# Side-chain swaps in a minibinder against Bubble protein

Target, Bubble protein from leotiomyceta: MQISLFTVTVLAVSGAHAATHKAAACVSNRMSSPVGGTPFSPSYNWQTTYEVLADATQCACDMYKQRNTGGEWWDTCTDCTFDGTICTSAEGHIGGDEFTYYCENKCGAQGAEAD

Starting minibinder, 90 residues: QKKKLIMREIEYDGDDPDADPEPYATPYKGAPTSLKALLSLARPAISDYPDYASKGSYEEYDENNDVLYVFLKNPKTGKRVLIEIYAEDQ

Co-folded model of the target and the binder:
Amino acid sequence: MQISLFTVTVLAVSGAHAATHKAAACVSNRMSSPVGGTPFSPSYNWQTTYEVLADATQCACDMYKQRNTGGEWWDTCTDCTFDGTICTSAEGHIGGDEFTYYCENKCGAQGAEAD
Amino acid sequence: QKKKLIMREIEYDGDDPDADPEPYATPYKGAPTSLKALLSLARPAISDYPDYASKGSYEEYDENNDVLYVFLKNPKTGKRVLIEIYAEDQ
């Protein structure tokens, strides 16, 4: 038995880090529940709801715009602009992890959604 | 008074090609959010479903209830997702 200890690192960047984003928002109250089921078949369809927090999104967007450290493309976002609903960066500077950090740790949300 | 913007994502386990997803949004009659704002939220929500191609997907705005619907279909499995974006009073 050999080699099961090799974790094949999924190359080609997976998920949000590989993708810098042009749009992001802070969210809270993510809940999932069944829809359209009967008592005997309750899980036919699933719904997930979440609230987009405009004030938290503005807070995160403004903080990210002021960010002034690091050398990576997502470490600064001088073109971050809050449009009244969502934070946008035409040059795609928004890092998913970075925006989530601001939403959760600084701006009172429970997560983020990014394009 | 502030409005809450809600995204509701409904995953259908149906594989009937003739069945349309039935909306499950609660009608809302408060002051509307602009359609532009609702459209801005569609892209983040769609990104949760990367296997659902835009071909065969479409958007529909219900101006009477101020709800944006986005209908997605996975071209490989036939599975469907309905995204509903709307505003509620706080």
């Amino acid at each position: 038995m050999q080699i099961s200890l090799f974790t094949v690192t999924v190359l080609a960047v997976s998920g949000a880090h590989a993708a810098t984003h042009k749009a992001a928002a802070c969210v809270s109250n993510r809940m999932s529940s069944p829809v359209g089921g009967t008592p005997f078949s309750p899980s036919y369809n699933w719904q997930t709801t979440y609230e987009v927090l405009a004030d938290a999104t503005q807070c995160a967007c403004d903080m990210y715009k002021q960010r002034n450290t690091g050398g990576e493309w997502w470490d600064t976002c001088t073109d971050c602009t809050f449009d009244g609903t969502i934070c946008t960066s035409a040059e795609g500077h928004i890092g998913g992890d970075e925006f989530t950090y601001y939403c959760e740790n600084k701006c009172g949300a429970q997560g983020a959604e990014a394009d | 008074q502030k409005k809450k913007l809600i995204m509701r994502e409904i995953e259908y386990d149906g594989d009937d090609p003739d069945a349309d997803p039935e909306p499950y949004a609660t009608p809302y009659k408060g002051a509307p959010t602009s359609l532009k704002a609702l459209l801005s939220l569609a892209r983040p929500a769609i990104s949760d479903y990367p296997d659902y191609a835009s071909k065969g997907s479409y958007e529909e705005y219900d101006e009477n209830n101020d709800v944006l619907y986005v209908f997605l279909k996975n071209p490989k499995t036939g599975k469907r997702v309905l995204i509903e974006i709307y505003a509620e009073d706080q």

The site had two parts. The binder's first strand paired with a target strand through backbone hydrogen bonds to W46, T48, Y50 and V52. Its first helix lay across the target's T85 and I86 and reached the end of the target chain, where the acidic E113 and D115 flanked A114.

All structures here were computer models, and the outcomes were predicted from them rather than measured. Each trial was compared with the parent sequence, meaning the best design up to that point. Swaps always refer to binder residues.

## Trial 1: N64D

The binder's N64 sat in a loop with no lasting target contact. With aspartate there, the design scored about level with the parent sequence, which was retained. The new acid also made no steady contact, probably leaving its charge too distant to matter.

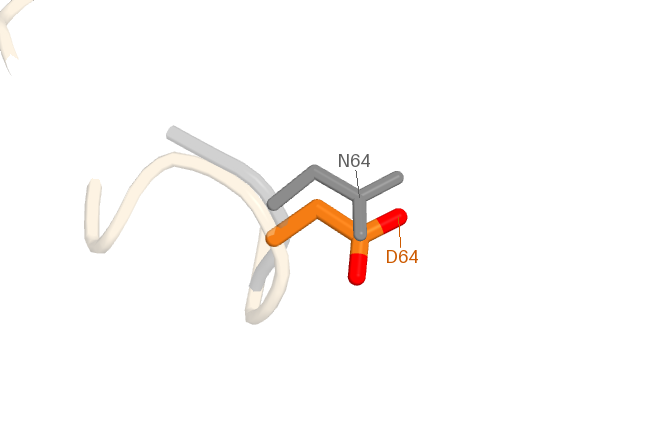
N64D, with the old side chain gray and the new one orange; target residues, blue in other close-ups, were too distant to draw. These views use one predicted model apiece and draw its polar contacts as dashes; the text goes by what most predictions agree on, which may be fewer bonds.

## Trial 2: P44I

P44, in the binder's helix, rested against the target's I86, E113 and A114. The isoleucine variant scored above the parent sequence and replaced it. I44 still met the target's E113 and A114 and now reached A23 and A24. A larger nonpolar side chain probably filled this alanine-rich patch better, and removing proline may also have steadied the helix.

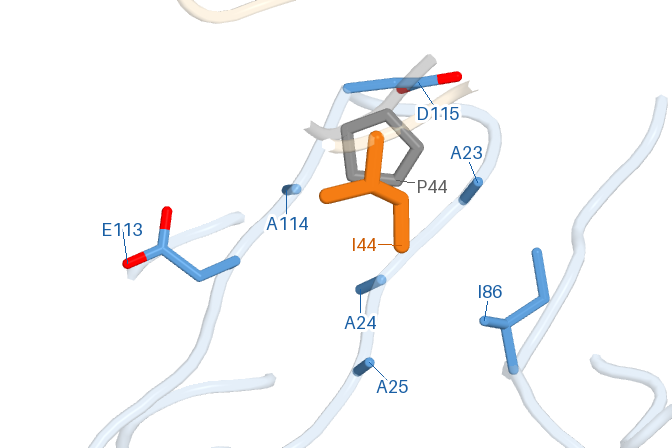
P44I among target residues A23, A24, A25, I86, E113 and A114.

## Trial 3: L41K

Lysine replaced the helix residue L41, which lay against the target's V52, T85 and I86. The variant scored far below the parent sequence and was dropped. It could not be placed reliably on the target, so its contacts were unknown. Burying a charge on a largely nonpolar surface was the likely cost.

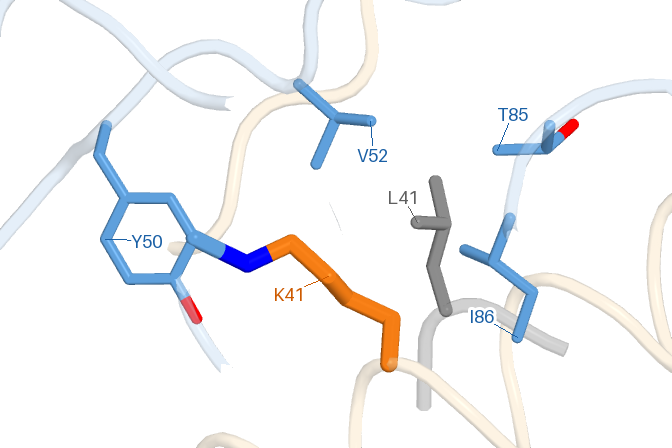
L41K with target residues Y50, V52, T85 and I86.

## Trial 4: D48K and E59M

The helix residue D48 sat near the target's E113, acid beside acid, while E59 on the binder's second strand had no steady target partner. With both swaps, the design was predicted to bind more tightly and became the parent sequence. K48 formed a salt bridge with E113, despite the target's positive R30 nearby, and M59 stayed off the interface. Turning repulsion into attraction plausibly helped, though this trial could not separate the swaps.

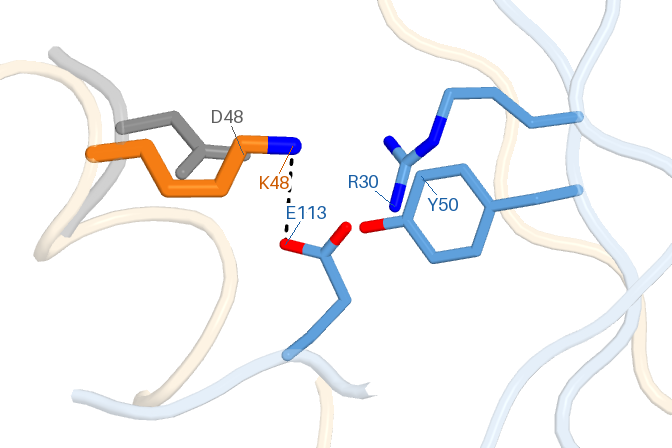
D48K near target residues R30, Y50 and E113.

## Trial 5: L39F

L39, on the binder's helix, had no consistent contact with the target. Phenylalanine left predicted binding essentially unchanged and was not kept. Its ring met the target's F6, while the binder's L41 lost touch with the target's I86, so the changes may have offset each other.

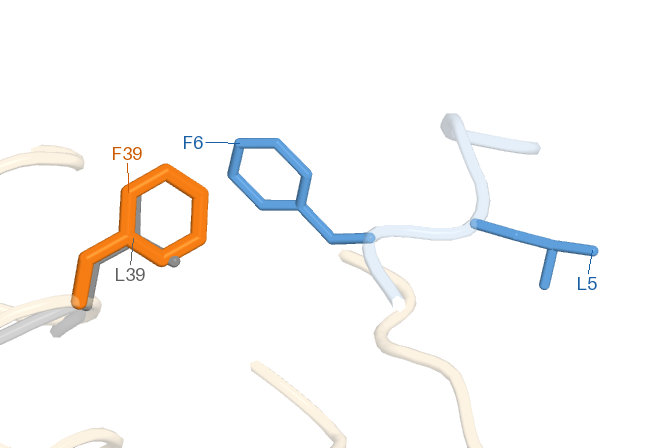
L39F beside target residues L5 and F6.

## Trial 6: S47G

The helix residue S47 hydrogen-bonded to the backbone of the target's A114 and leaned on D115. Glycine scored above the parent sequence and was carried forward. G47 only grazed D115, but the binder's K36 gained a hydrogen bond to the target's D83 backbone, and its R43 traded a salt bridge with D115 for contact with the target's A23. Removing the side chain may have let the helix settle more favorably, although some packing was lost elsewhere.

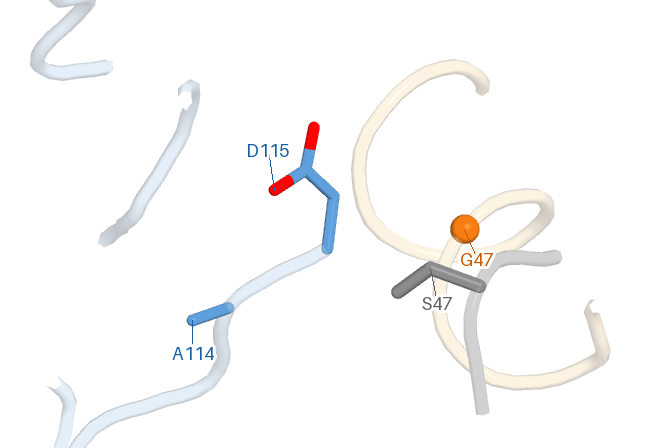
S47G next to target residues A114 and D115.

## Trial 7: K48Y

The binder's K48 made a salt bridge with the target's E113 and, by now, a hydrogen bond to its Y50. The tyrosine variant was predicted to bind more weakly, so lysine stayed. Y48 merely brushed the target's R30 and E113 through D115, and the neutral ring apparently could not replace the charge pair.

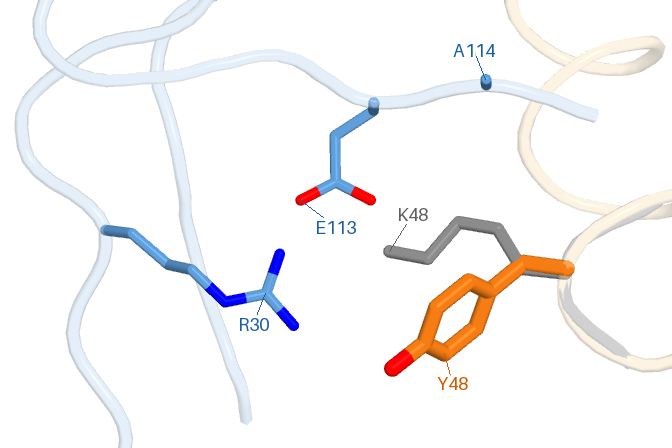
K48Y with target residues R30, E113 and A114.

## Trial 8: K4I

K4, on the binder's first strand, lay against the target's E51. Isoleucine scored much like the parent sequence and was not adopted. It touched the same residue, suggesting that this contact did not need a positive charge.

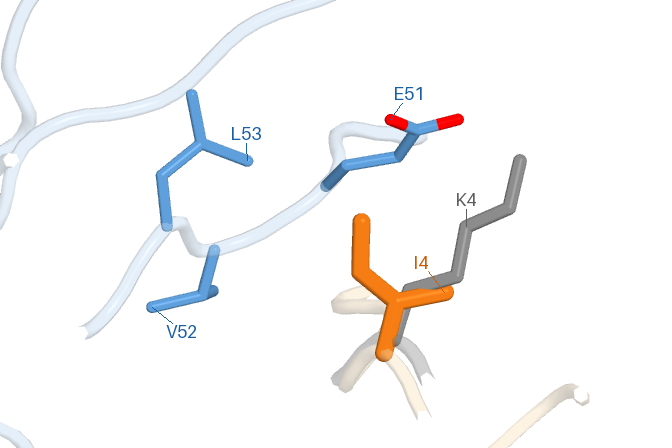
K4I alongside target residues E51, V52 and L53.

## Trial 9: K48D

This swap returned the binder's K48, partner of the target's E113 and Y50, to aspartate. It scored below the parent sequence and was set aside. D48 lost both interactions and again faced E113 with a like charge. Because the binder's M59 remained, the result supported lysine as a source of the gain in trial 4.

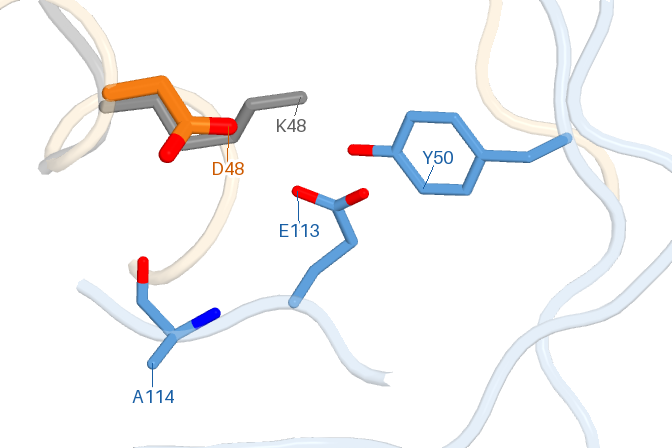
K48D near target residues Y50, E113 and A114.

## Trial 10: I10V

The binder's strand residue I10 made only glancing contact with the target's W46 and Q47. Shortening it to valine made little difference to predicted binding, and the parent sequence stood. V10 settled against Q47. Both side chains are branched and suit strands, which may explain their equivalence.

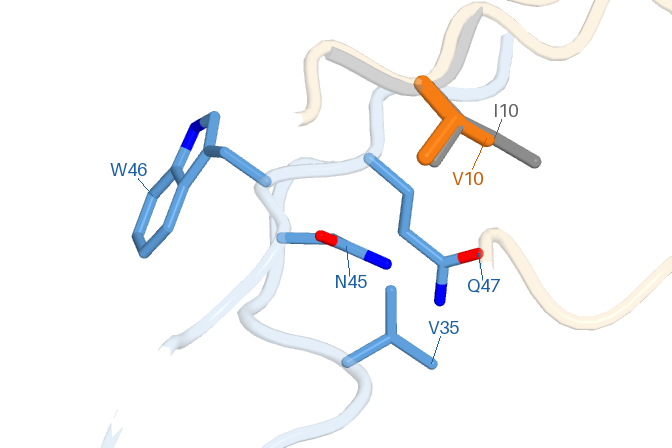
I10V with target residues V35, N45, W46 and Q47.

## Trial 11: A37Q and K48Y

On the binder's helix, A37 sat against the target's T85, and K48 engaged its E113 and Y50. Together the swaps scored far below the parent sequence, and neither was kept. Q37 added a hydrogen bond to T85, while Y48 had no steady partner. Since K48Y alone had cost less, glutamine probably added to the penalty, perhaps through its bulk.

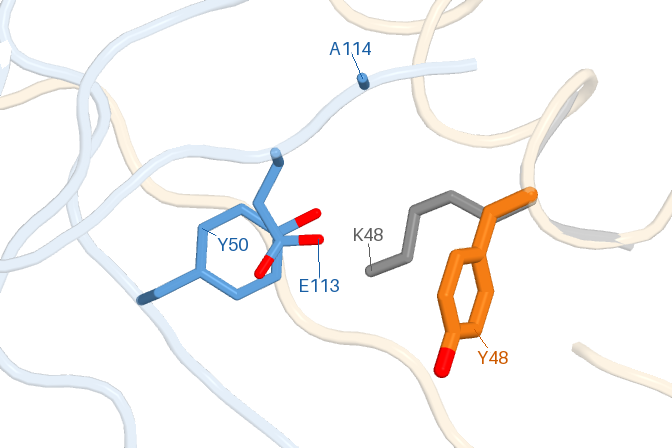
K48Y in the paired swap, with target residues Y50, E113 and A114.

## Trial 12: I44A

The binder's I44 now nestled among the target's A23, A24, A25, I86, E113 and A114. With alanine, the design was predicted to bind much more weakly, so isoleucine remained. A44 only skimmed the patch, and the backbone hydrogen bond between the binder's E11 and the target's W46 disappeared. The larger side chain seemed to anchor more than its immediate surroundings.

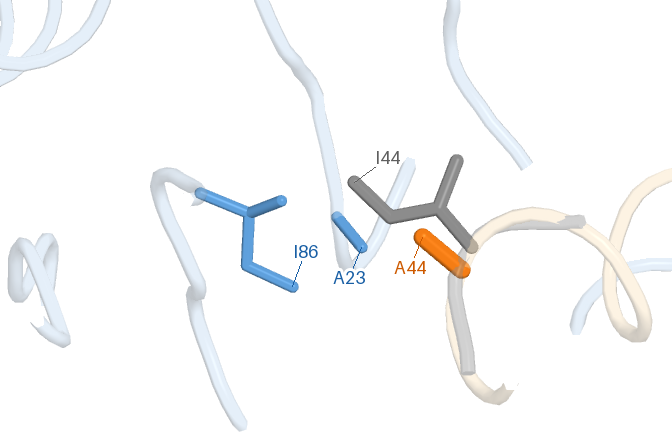
I44A beside target residues A23 and I86.

## Trial 13: R8S and A37S

The binder's strand residue R8 hydrogen-bonded to the target's Q47 and lay on T49, while its helix residue A37 touched the target's T85. Serine at both positions scored about even with the parent sequence, which stayed in place. S8 preserved the bond to Q47, and S37 added one to T85. Small polar residues appeared tolerable, though opposing effects could have cancelled.

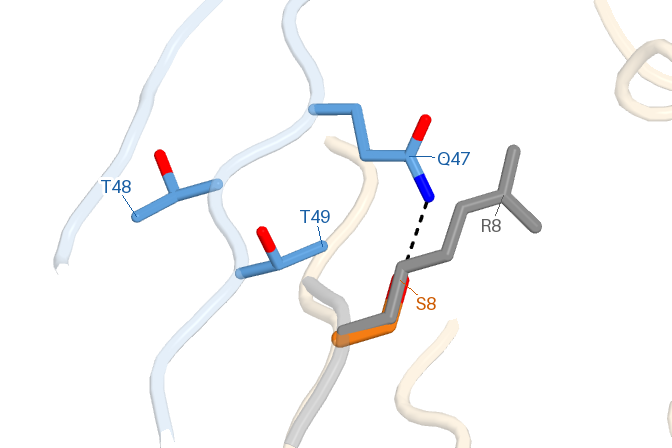
R8S opposite target residues Q47, T48 and T49.

## Trial 14: E11L

The binder's E11 paired with the target's W46 along the strand backbone. Predicted binding held steady with leucine, and the swap was not retained. L11 made the same main-chain bond, which probably depended little on the side chain.

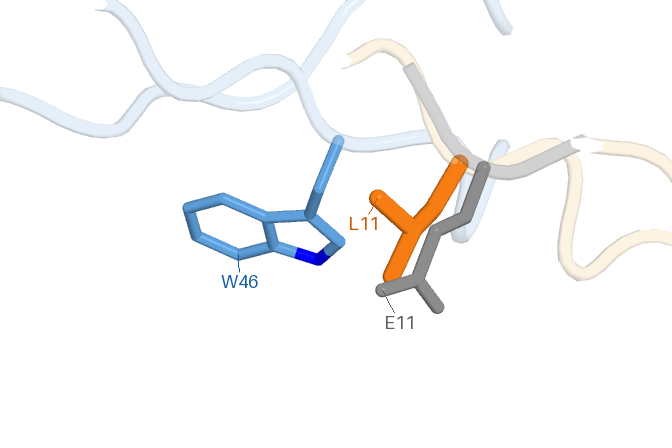
E11L next to target residue W46.

## Trial 15: G47Y

G47, in the binder's helix, scarcely reached the target's D115. Tyrosine scored far below the parent sequence and was discarded. Its ring lay against D115, the binder's R43 regained its salt bridge to that residue, and the binder's K36 lost its bond to the target's D83. Added bulk may have undone the seating that glycine allowed.

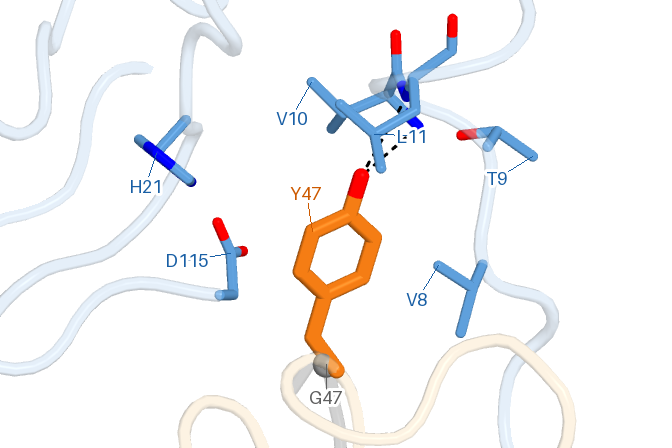
G47Y with target residues V8, T9, V10, L11, H21 and D115.

## Trial 16: M7V

M7, on the binder's first strand, met the target's Y50 through both backbone hydrogen bonding and packing. The valine variant was predicted to bind more tightly and became the parent sequence. V7 kept both interactions, while the binder's K48 lost its hydrogen bond to Y50, so the contacts did not explain the gain. Valine's preference for strands may have contributed.

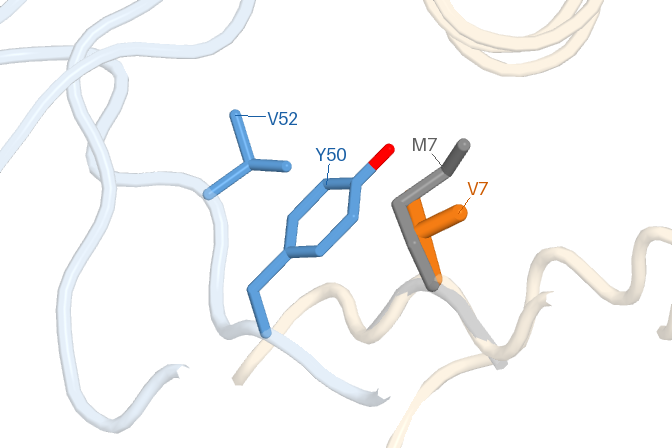
M7V beside target residues Y50 and V52.

## Trial 17: I44D

Aspartate replaced the binder's I44, which touched the target's A23 through A25, I86, E113 and A114. The design scored far below the parent sequence and went no further. No dependable bound arrangement emerged. An acid was probably costly to bury among nonpolar residues, especially beside E113.

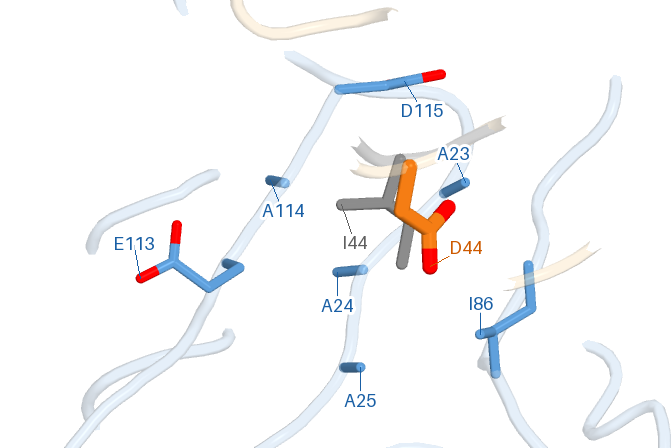
I44D among target residues A23, A24, A25, I86, E113 and A114.

## Trial 18: G47Y with V7 present

Tyrosine again replaced the binder's G47, which lightly touched the target's D115. The variant scored below the updated parent sequence, and glycine stayed. Y47 contacted the target's V13 and D115, and the binder's I46 and Y58 reached the target's V10 and T7, respectively. These additions apparently did not compensate for bulk beside D115.

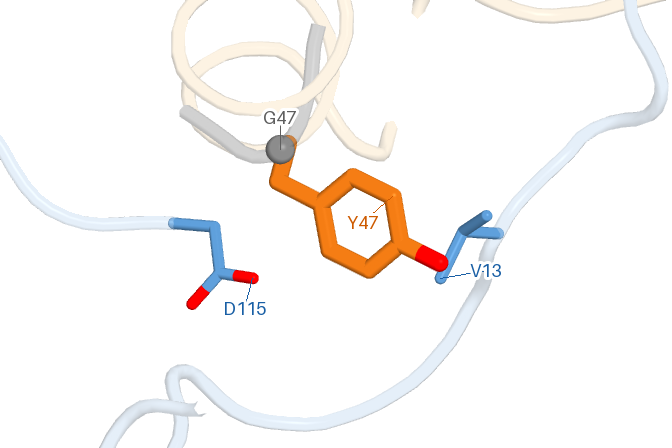
G47Y with target residues V13 and D115.

## Trial 19: K48R and A53S

The binder's K48 paired with the target's E113 near R30, while its loop residue A53 had no steady target contact. The combined swaps were predicted to bind more weakly and were not adopted. R48 kept the salt bridge and S53 stayed off the interface, but the binder's K36 lost its bond to the target's D83. Arginine's broader tip may have fitted less well, although neither swap was tested alone.

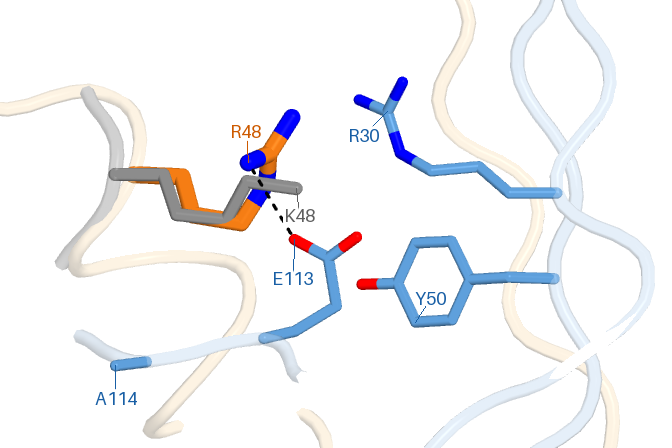
K48R near target residues R30, Y50, E113 and A114.

## The resulting design and what the target favored

The best design came from trial 16. It carried M7V, P44I, S47G, D48K and E59M, and it scored far above the start, with a confidently modeled interface.

Final sequence: QKKKLIVREIEYDGDDPDADPEPYATPYKGAPTSLKALLSLARIAIGKYPDYASKGSYMEYDENNDVLYVFLKNPKTGKRVLIEIYAEDQ

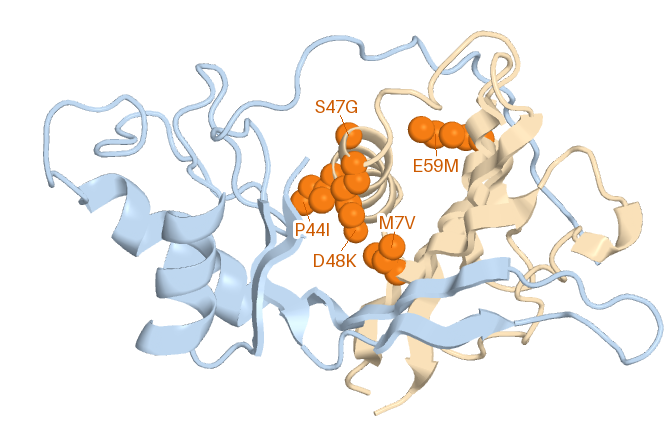
The final complex, with the target pale blue, the binder pale orange and side chains that differ from the start as orange spheres.

The predictions favored a binder strand paired along the target's W46 through V52, with valine preferred to methionine at binder position 7. Swaps at binder positions 4, 8, 10 and 11 appeared in variants that scored about level, consistent with a strand held largely by its backbone.

The helix was more selective. The predictions favored substantial nonpolar side chains at binder positions 41 and 44: leucine against the target's V52 and T85, and isoleucine in the patch around its A23, A24, I86 and A114. They also preferred glycine at binder position 47, beside the end of the target chain, and lysine at position 48, opposite the target's E113. Any contribution from the binder's M59 remained untested.

The binder changes to avoid, on these predictions, were charge at 41 or 44, a small residue at 44, a bulky ring at 47, and an acid or tyrosine at 48. Glutamine at 37 and arginine at 48 were suspect but appeared only in paired swaps. Added contacts alone were a poor guide to predicted binding, which seemed to depend more on matching size and charge along the helix.